# Substitutions in a minibinder against an eL8/eL30/eS12/Gadd45 domain protein

The target was ribosomal protein eL8/eL30/eS12/Gadd45 domain-containing protein.

Target sequence: MSKILEKSLKDAHKENQLTMGTKQVLNSIKNSKLIVLSQSVNKEIIEKIESDAKKEKVPLVNFQGTSVALGRLCGLQFRISTISFTSITDANIKSILKDTEAEKKND

Starting binder sequence: SLAYEARELVEEFKEEDPELYSEEALEKDPRGIIKKAIERYKNIKNPSKEEKKVIKDHIKELEELLKQ

Predicted complex (target, then binder):
Amino acid sequence: MSKILEKSLKDAHKENQLTMGTKQVLNSIKNSKLIVLSQSVNKEIIEKIESDAKKEKVPLVNFQGTSVALGRLCGLQFRISTISFTSITDANIKSILKDTEAEKKND
Amino acid sequence: SLAYEARELVEEFKEEDPELYSEEALEKDPRGIIKKAIERYKNIKNPSKEEKKVIKDHIKELEELLKQ
């Protein structure tokens, strides 16, 4: 798992820079800098988010874990399936995308 | 399914409350686990505005499962 993703999620949560929940993320894709999807998301919802994110040129990370794991990574007291950053640096986005792609290949 | 969700709730909360979210409780009373989880979500302290939205949706989903 990316340590940059974990730190970025926890920092953004502390600063109120996350949009949380599938419905809320879908309604605010234009304001999103990076979207994170857990493995728990329904396929129809994944396809909708991917389509809208591509249209708005918002990068998307497929988190290799459950909604419980994602919630814990964010420091939440509950599970969460979809989350987005409203503020994050391009450098951190690139690092997160690179780390996530490396994890997929190690399977 | 209700049984699948009860197991997910056990995994979610067993570290913080292993007595209430145990394999024994899951086997004996999975609906009880759903009900306990609803109360736990209602009692989360100091949620942000964004967290409140998600918590409300989680409660609604669990309440719908109890109707089955």

All structures, and all verdicts on whether binding rose, fell or held, were computed rather than measured.

## Design 1: E15A/E51D

In the starting binder, Glu15 on helix 1 grazed target Arg72. Glu51 on helix 4 hydrogen-bonded to target His13 and lay against Met20, Leu76 and Phe78. With E15A/E51D the ranking hardly moved, so the starting binder remained the current lead. Ala15 had no stable contact, while Asp51 retained His13 and Phe78, suggesting that a shorter carboxylate could serve here.

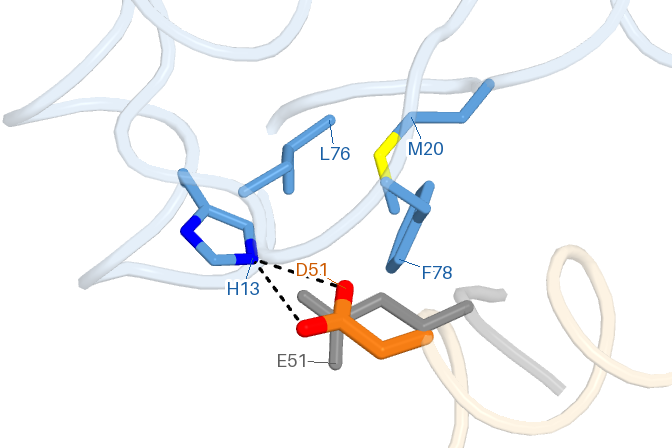
E51D near target His13, Met20, Leu76 and Phe78, with the old side chain gray, the new one orange and target residues blue. The close-ups each come from a single predicted structure, whose polar contacts are dashed; a bond that most other predictions lack is treated as absent in the text.

## Design 2: E12D/E51Y

Binder Glu12 on helix 1 touched target Val68, made a backbone hydrogen bond to Arg72, and held Arg79 through packing, hydrogen bonding and a salt bridge. It became aspartate, while Glu51, the partner of target His13, became tyrosine. This design ranked far worse and was dropped. It could not be placed reliably on the target, leaving no contacts to explain the result.

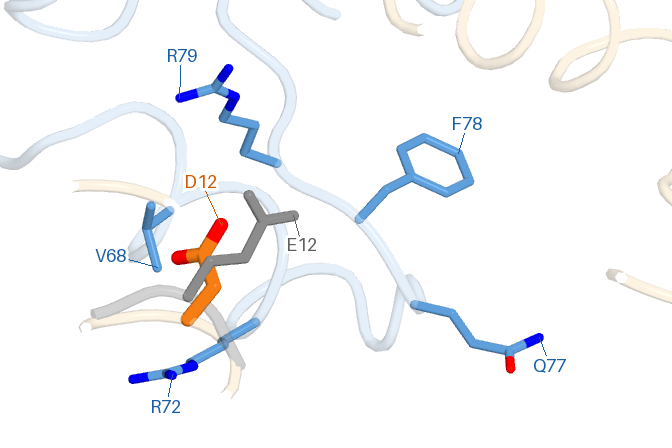
E12D, laid onto the earlier design's pose, near target Val68, Arg72 and Arg79.

## Design 3: S1N/E50K

The binder's N-terminal Ser1 had no lasting target contact, and Glu50 on helix 4 only brushed target Leu18, Thr19, Met20 and Gln24. S1N/E50K left predicted affinity about the same and was not kept. Lys50 hydrogen-bonded to target Asn16 and the Leu18 backbone and rested on Met20, so added contacts did not guarantee a higher rank.

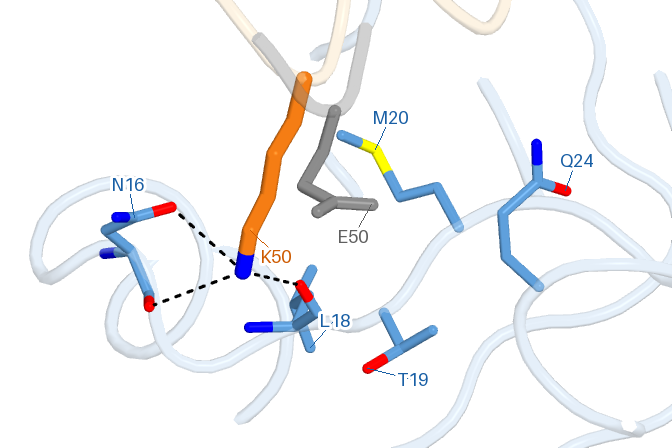
E50K near target Asn16, Leu18 and Met20.

## Design 4: E50K/K53I

E50K returned alongside a substitution of its helix 4 neighbor Lys53, which skimmed target Gln24. Predicted affinity rose, and this became the current lead. Lys50 again engaged target Asn16, Leu18 and Met20, while Ile53 packed against Gln24. Comparison with design 3 pointed toward the isoleucine, although neither substitution was tested alone.

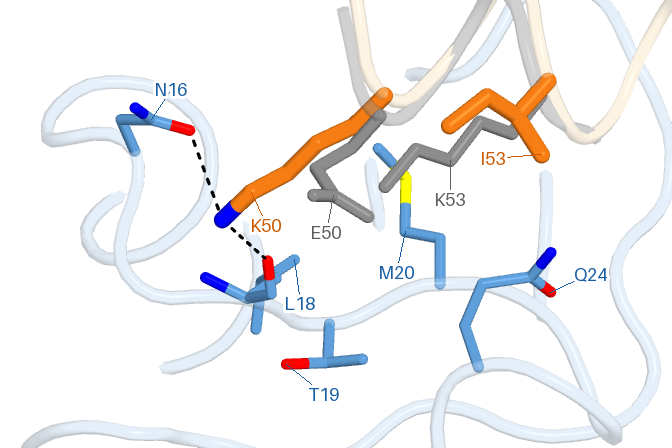
E50K/K53I near target Asn16, Leu18, Met20 and Gln24.

## Design 5: P47L

Pro47, in the binder loop before helix 4, made no persistent target contact. The leucine variant ranked higher and was carried forward. Leu47 lay against target Phe78, and covering that aromatic ring with a nonpolar side chain probably helped. Elsewhere, binder Glu8 gained hydrogen bonds to target Ser40 and Ser67 while binder His58 left Phe78, so some benefit may have been indirect.

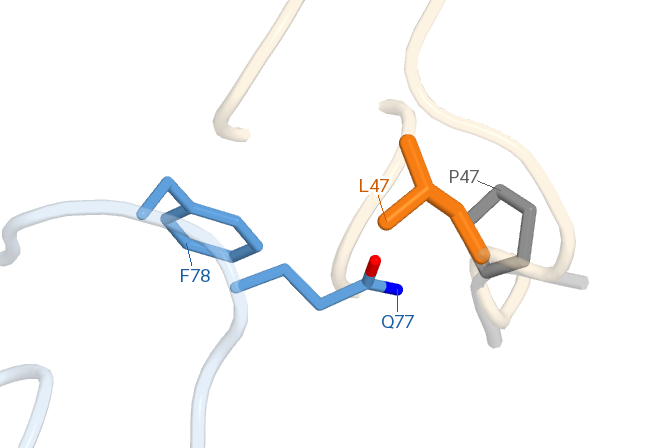
P47L beside target Gln77 and Phe78.

## Design 6: E51L/D57Y

In the current lead, Glu51 bonded to target His13 and touched Leu76 and Phe78. Further along helix 4, Asp57 formed a salt bridge with target Lys23 and a hydrogen bond with Gln24. E51L/D57Y ranked lower and was discarded. Leu51 packed against target Met20, Leu76 and Phe78, and Tyr57 against Lys23. Packing apparently failed to compensate for the lost polar bonds, including those from binder Glu8 to target Ser67 and Arg79.

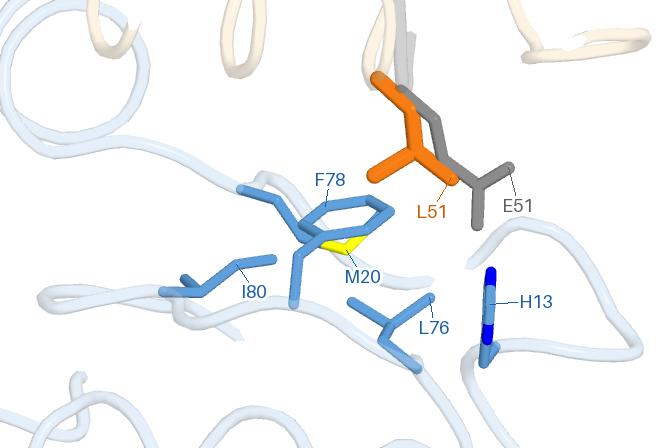
E51L among target His13, Met20, Leu76 and Phe78.

## Design 7: E51W/I53Y

Aromatic residues replaced two helix 4 side chains: Glu51, bonded to target His13, and Ile53, by now only grazing target Gln24. Predicted affinity fell sharply, and the current lead stood. Trp51 touched target Met20 and Leu76 without bonding to His13, and Tyr53 scarcely reached Gln24. The binder also lost loop contacts with target Gln77, and its Lys60 approached the like-charged target Lys23. Any of these changes could have contributed.

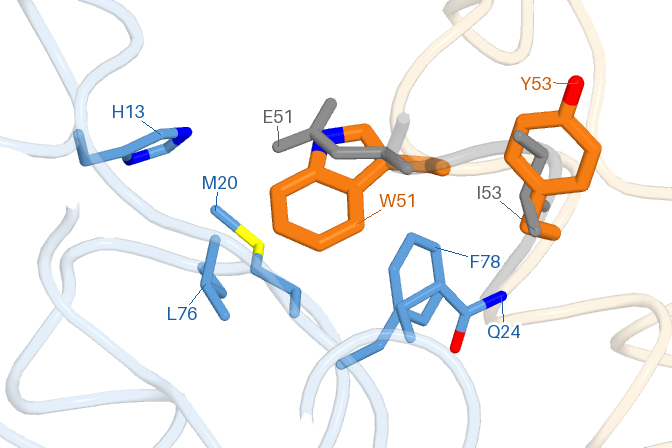
E51W/I53Y near target His13, Met20, Gln24, Leu76 and Phe78.

## Design 8: E51I

Binder Glu51, which contacted target His13, Leu76 and Phe78, was next changed alone, to isoleucine. The substitution was expected to reduce affinity greatly and was rejected. Ile51 met target Met20, Leu76 and Phe78, but its side chain could not hydrogen-bond to His13. The binder's loop also lost contacts with target Gln77 and Phe78. Despite its nonpolar neighbors, position 51 seemed to need a hydrogen-bonding group, consistent with the tolerated aspartate.

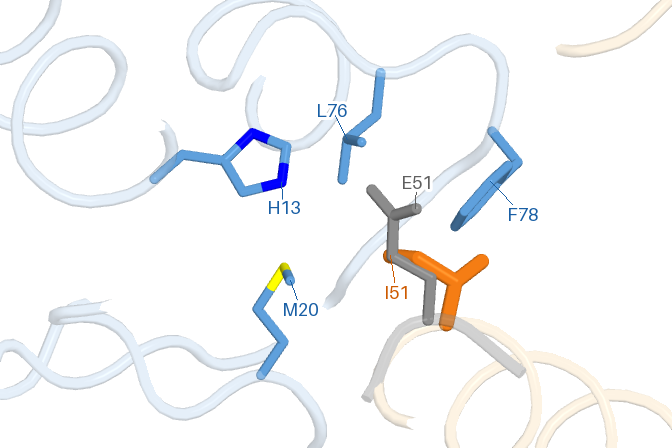
E51I among target His13, Met20, Leu76 and Phe78.

## Design 9: E12D/L47F

This design shortened binder Glu12, which engaged target Val68, Arg72 and Arg79, and enlarged loop residue Leu47, which rested on target Phe78. It ranked far lower and was set aside. As in design 2, no dependable binding arrangement emerged. Their shared E12D suggested that aspartate was too short to preserve the Arg79 interactions, but that substitution was never isolated.

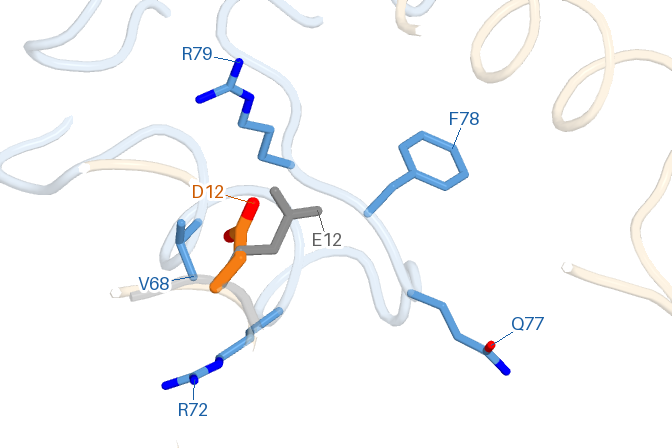
E12D near target Val68, Arg72 and Arg79.

## Design 10: E11R/V54L

Binder Glu11 on helix 1 hydrogen-bonded to target Thr66 and touched Val68. Val54 on helix 4 nestled against target Met20, Phe78 and Ile80. With E11R/V54L, predicted affinity fell steeply, and neither was retained. Arg11 made only glancing contacts, and Leu54 lost Ile80. The binder's Glu51 bond to target His13 and Asp57 bridge to target Lys23 also disappeared. Leucine may have displaced helix 4, or arginine may have been unfavorable near the positive target Arg72.

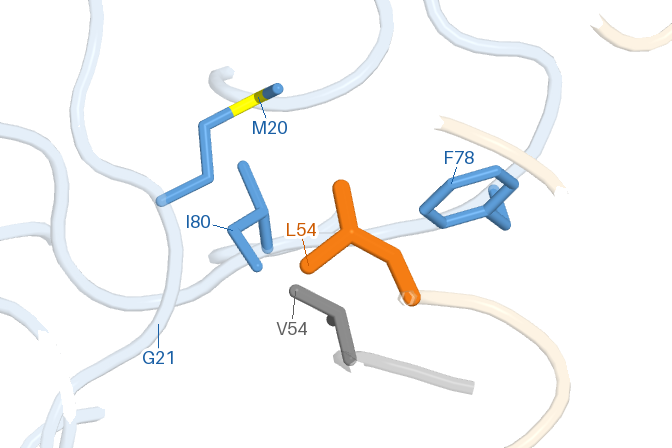
V54L among target Met20, Gly21, Phe78 and Ile80.

## Design 11: Y4E

Tyr4, early in binder helix 1, lightly touched target Ser40. Replacing it with glutamate left the ranking essentially unchanged, and the current lead stayed. Glu4 found no steady partner, implying that the tyrosine's marginal contact had contributed little.

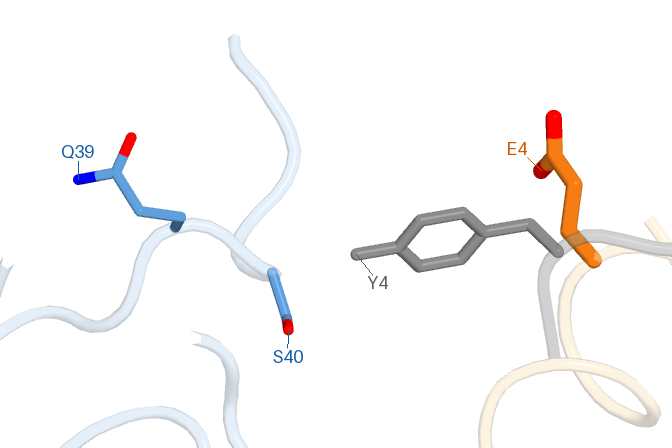
Y4E beside target Gln39 and Ser40.

## Design 12: Y4F/K35R

Binder Tyr4, at the edge of target Ser40, became phenylalanine, and Lys35 on helix 3, which had no stable target contact, became arginine. The pair was expected to enhance affinity and joined the current lead. Phe4 packed against Ser40, while Arg35 remained unengaged. Removing the hydroxyl plausibly let the ring settle closer, though an indirect contribution from Arg35 could not be excluded.

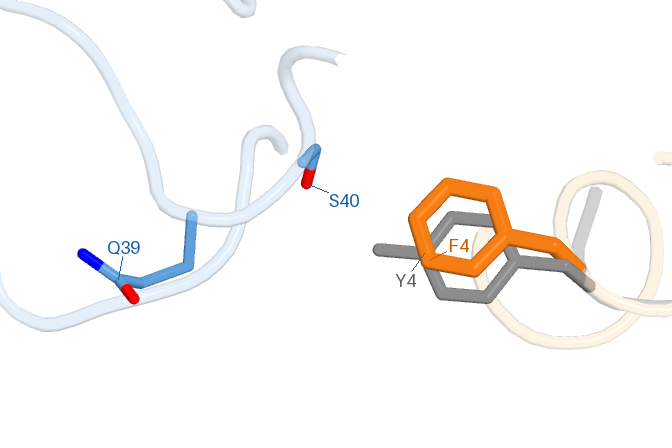
Y4F beside target Gln39 and Ser40.

## Design 13: F4N/I44S

Smaller polar residues replaced binder Phe4, which lay on target Ser40, and loop residue Ile44, which lay on target Gln77. The design ranked much worse and was abandoned. Neither new residue held a target contact, and binder Tyr41, Lys45 and Leu47 lost their respective contacts with target Arg79, Gln77 and Phe78. Since position 4 had tolerated glutamate, a loosened loop was the likelier cause, though unproven.

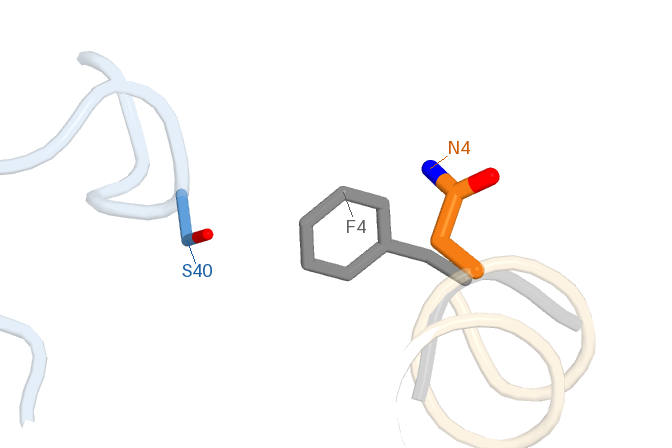
F4N beside target Ser40.

## Design 14: D57N

Binder Asp57, the helix 4 partner of target Lys23 and Gln24, was exchanged for its neutral amide. Predicted affinity held about level, and the current lead kept aspartate. Asn57 lost the salt bridge and only brushed Gln24. Those bonds may have added little, as often happens when water competes for polar groups.

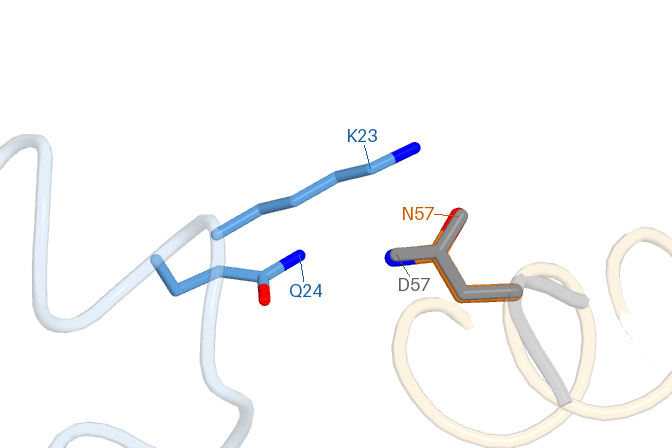
D57N beside target Lys23 and Gln24.

## Design 15: E16N/D57N

D57N again removed the charge facing target Lys23, this time with a substitution of binder Glu16, a helix 1 residue without a regular target partner. The design ranked about equal to the current lead and was not adopted. Asn16 stayed unengaged and Asn57 skimmed target Gln24, suggesting that neither charge was essential.

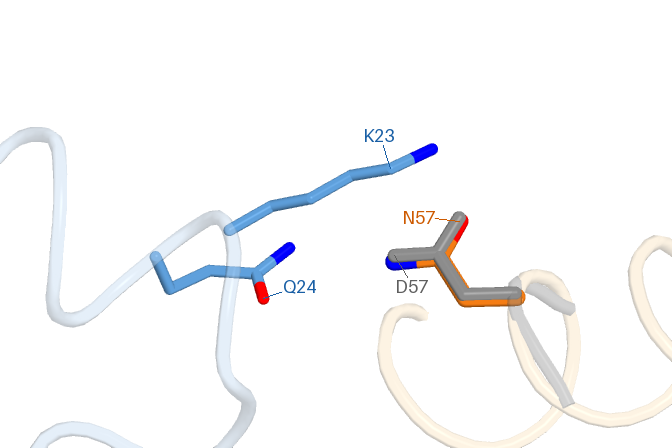
D57N with target Lys23 and Gln24.

## Design 16: E8H/I44L

Binder Glu8 on helix 1 hydrogen-bonded to target Ser40 and Ser67 and formed a salt bridge with Arg79. Loop residue Ile44 touched target Gln77. E8H/I44L brought a large fall in predicted affinity and was not kept. Leu44 preserved the Gln77 contact, but His8 made only faint contacts, and binder Phe4, Tyr41 and Leu47 lost theirs with target Ser40, Arg79 and Phe78. Losing the carboxylate's network was a plausible cause, although Leu44 might also have shifted the loop.

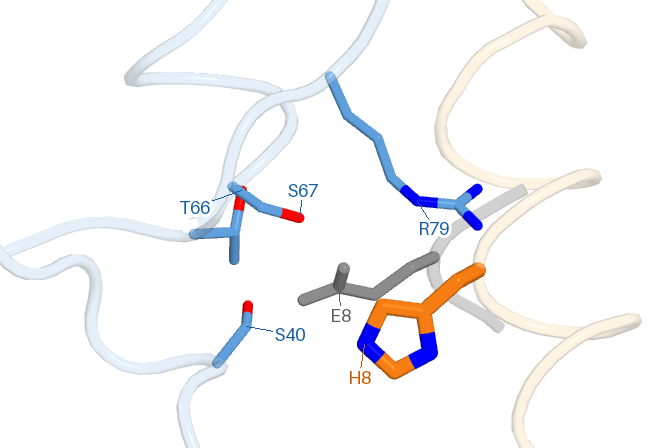
E8H near target Ser40, Thr66, Ser67 and Arg79.

## The resulting binder

Design 12 was the best overall, carrying Y4F/K35R/P47L/E50K/K53I. It ranked far better than the starting binder, and its interface was predicted with confidence.

Final sequence: SLAFEARELVEEFKEEDPELYSEEALEKDPRGIIRKAIERYKNIKNLSKKEKIVIKDHIKELEELLKQ

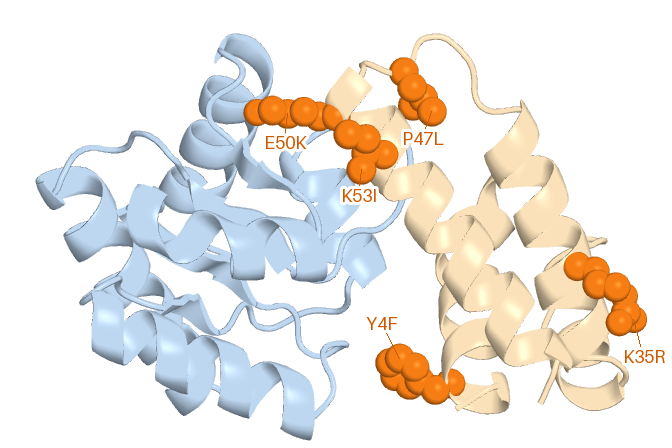
The whole final complex, with the target pale blue, the binder pale orange and side chains that differ from the start as orange spheres.

## What the target wanted from a binder

On binder helix 1, the predictions favored glutamates at positions 8 and 12 around target Arg79, which the untested Glu5 also engaged. Phenylalanine at position 4, introduced together with Arg35, suited the surface at target Ser40.

Around target Met20, Gln77, Phe78 and Ile80, they favored nonpolar packing from binder Ile44, Leu47 and Val54, alongside the untested Ile55. Binder position 51 did best with a carboxylate bonded to target His13. Binder Lys50 and Ile53 were favored as a pair, whereas the charge at position 57 appeared dispensable.

The clearest thing to avoid was a hydrophobic residue at binder position 51. On the less direct evidence of paired substitutions, the predictions also disfavored shortening Glu12, replacing the acids at 8 or 11, enlarging Val54, and making position 44 small and polar.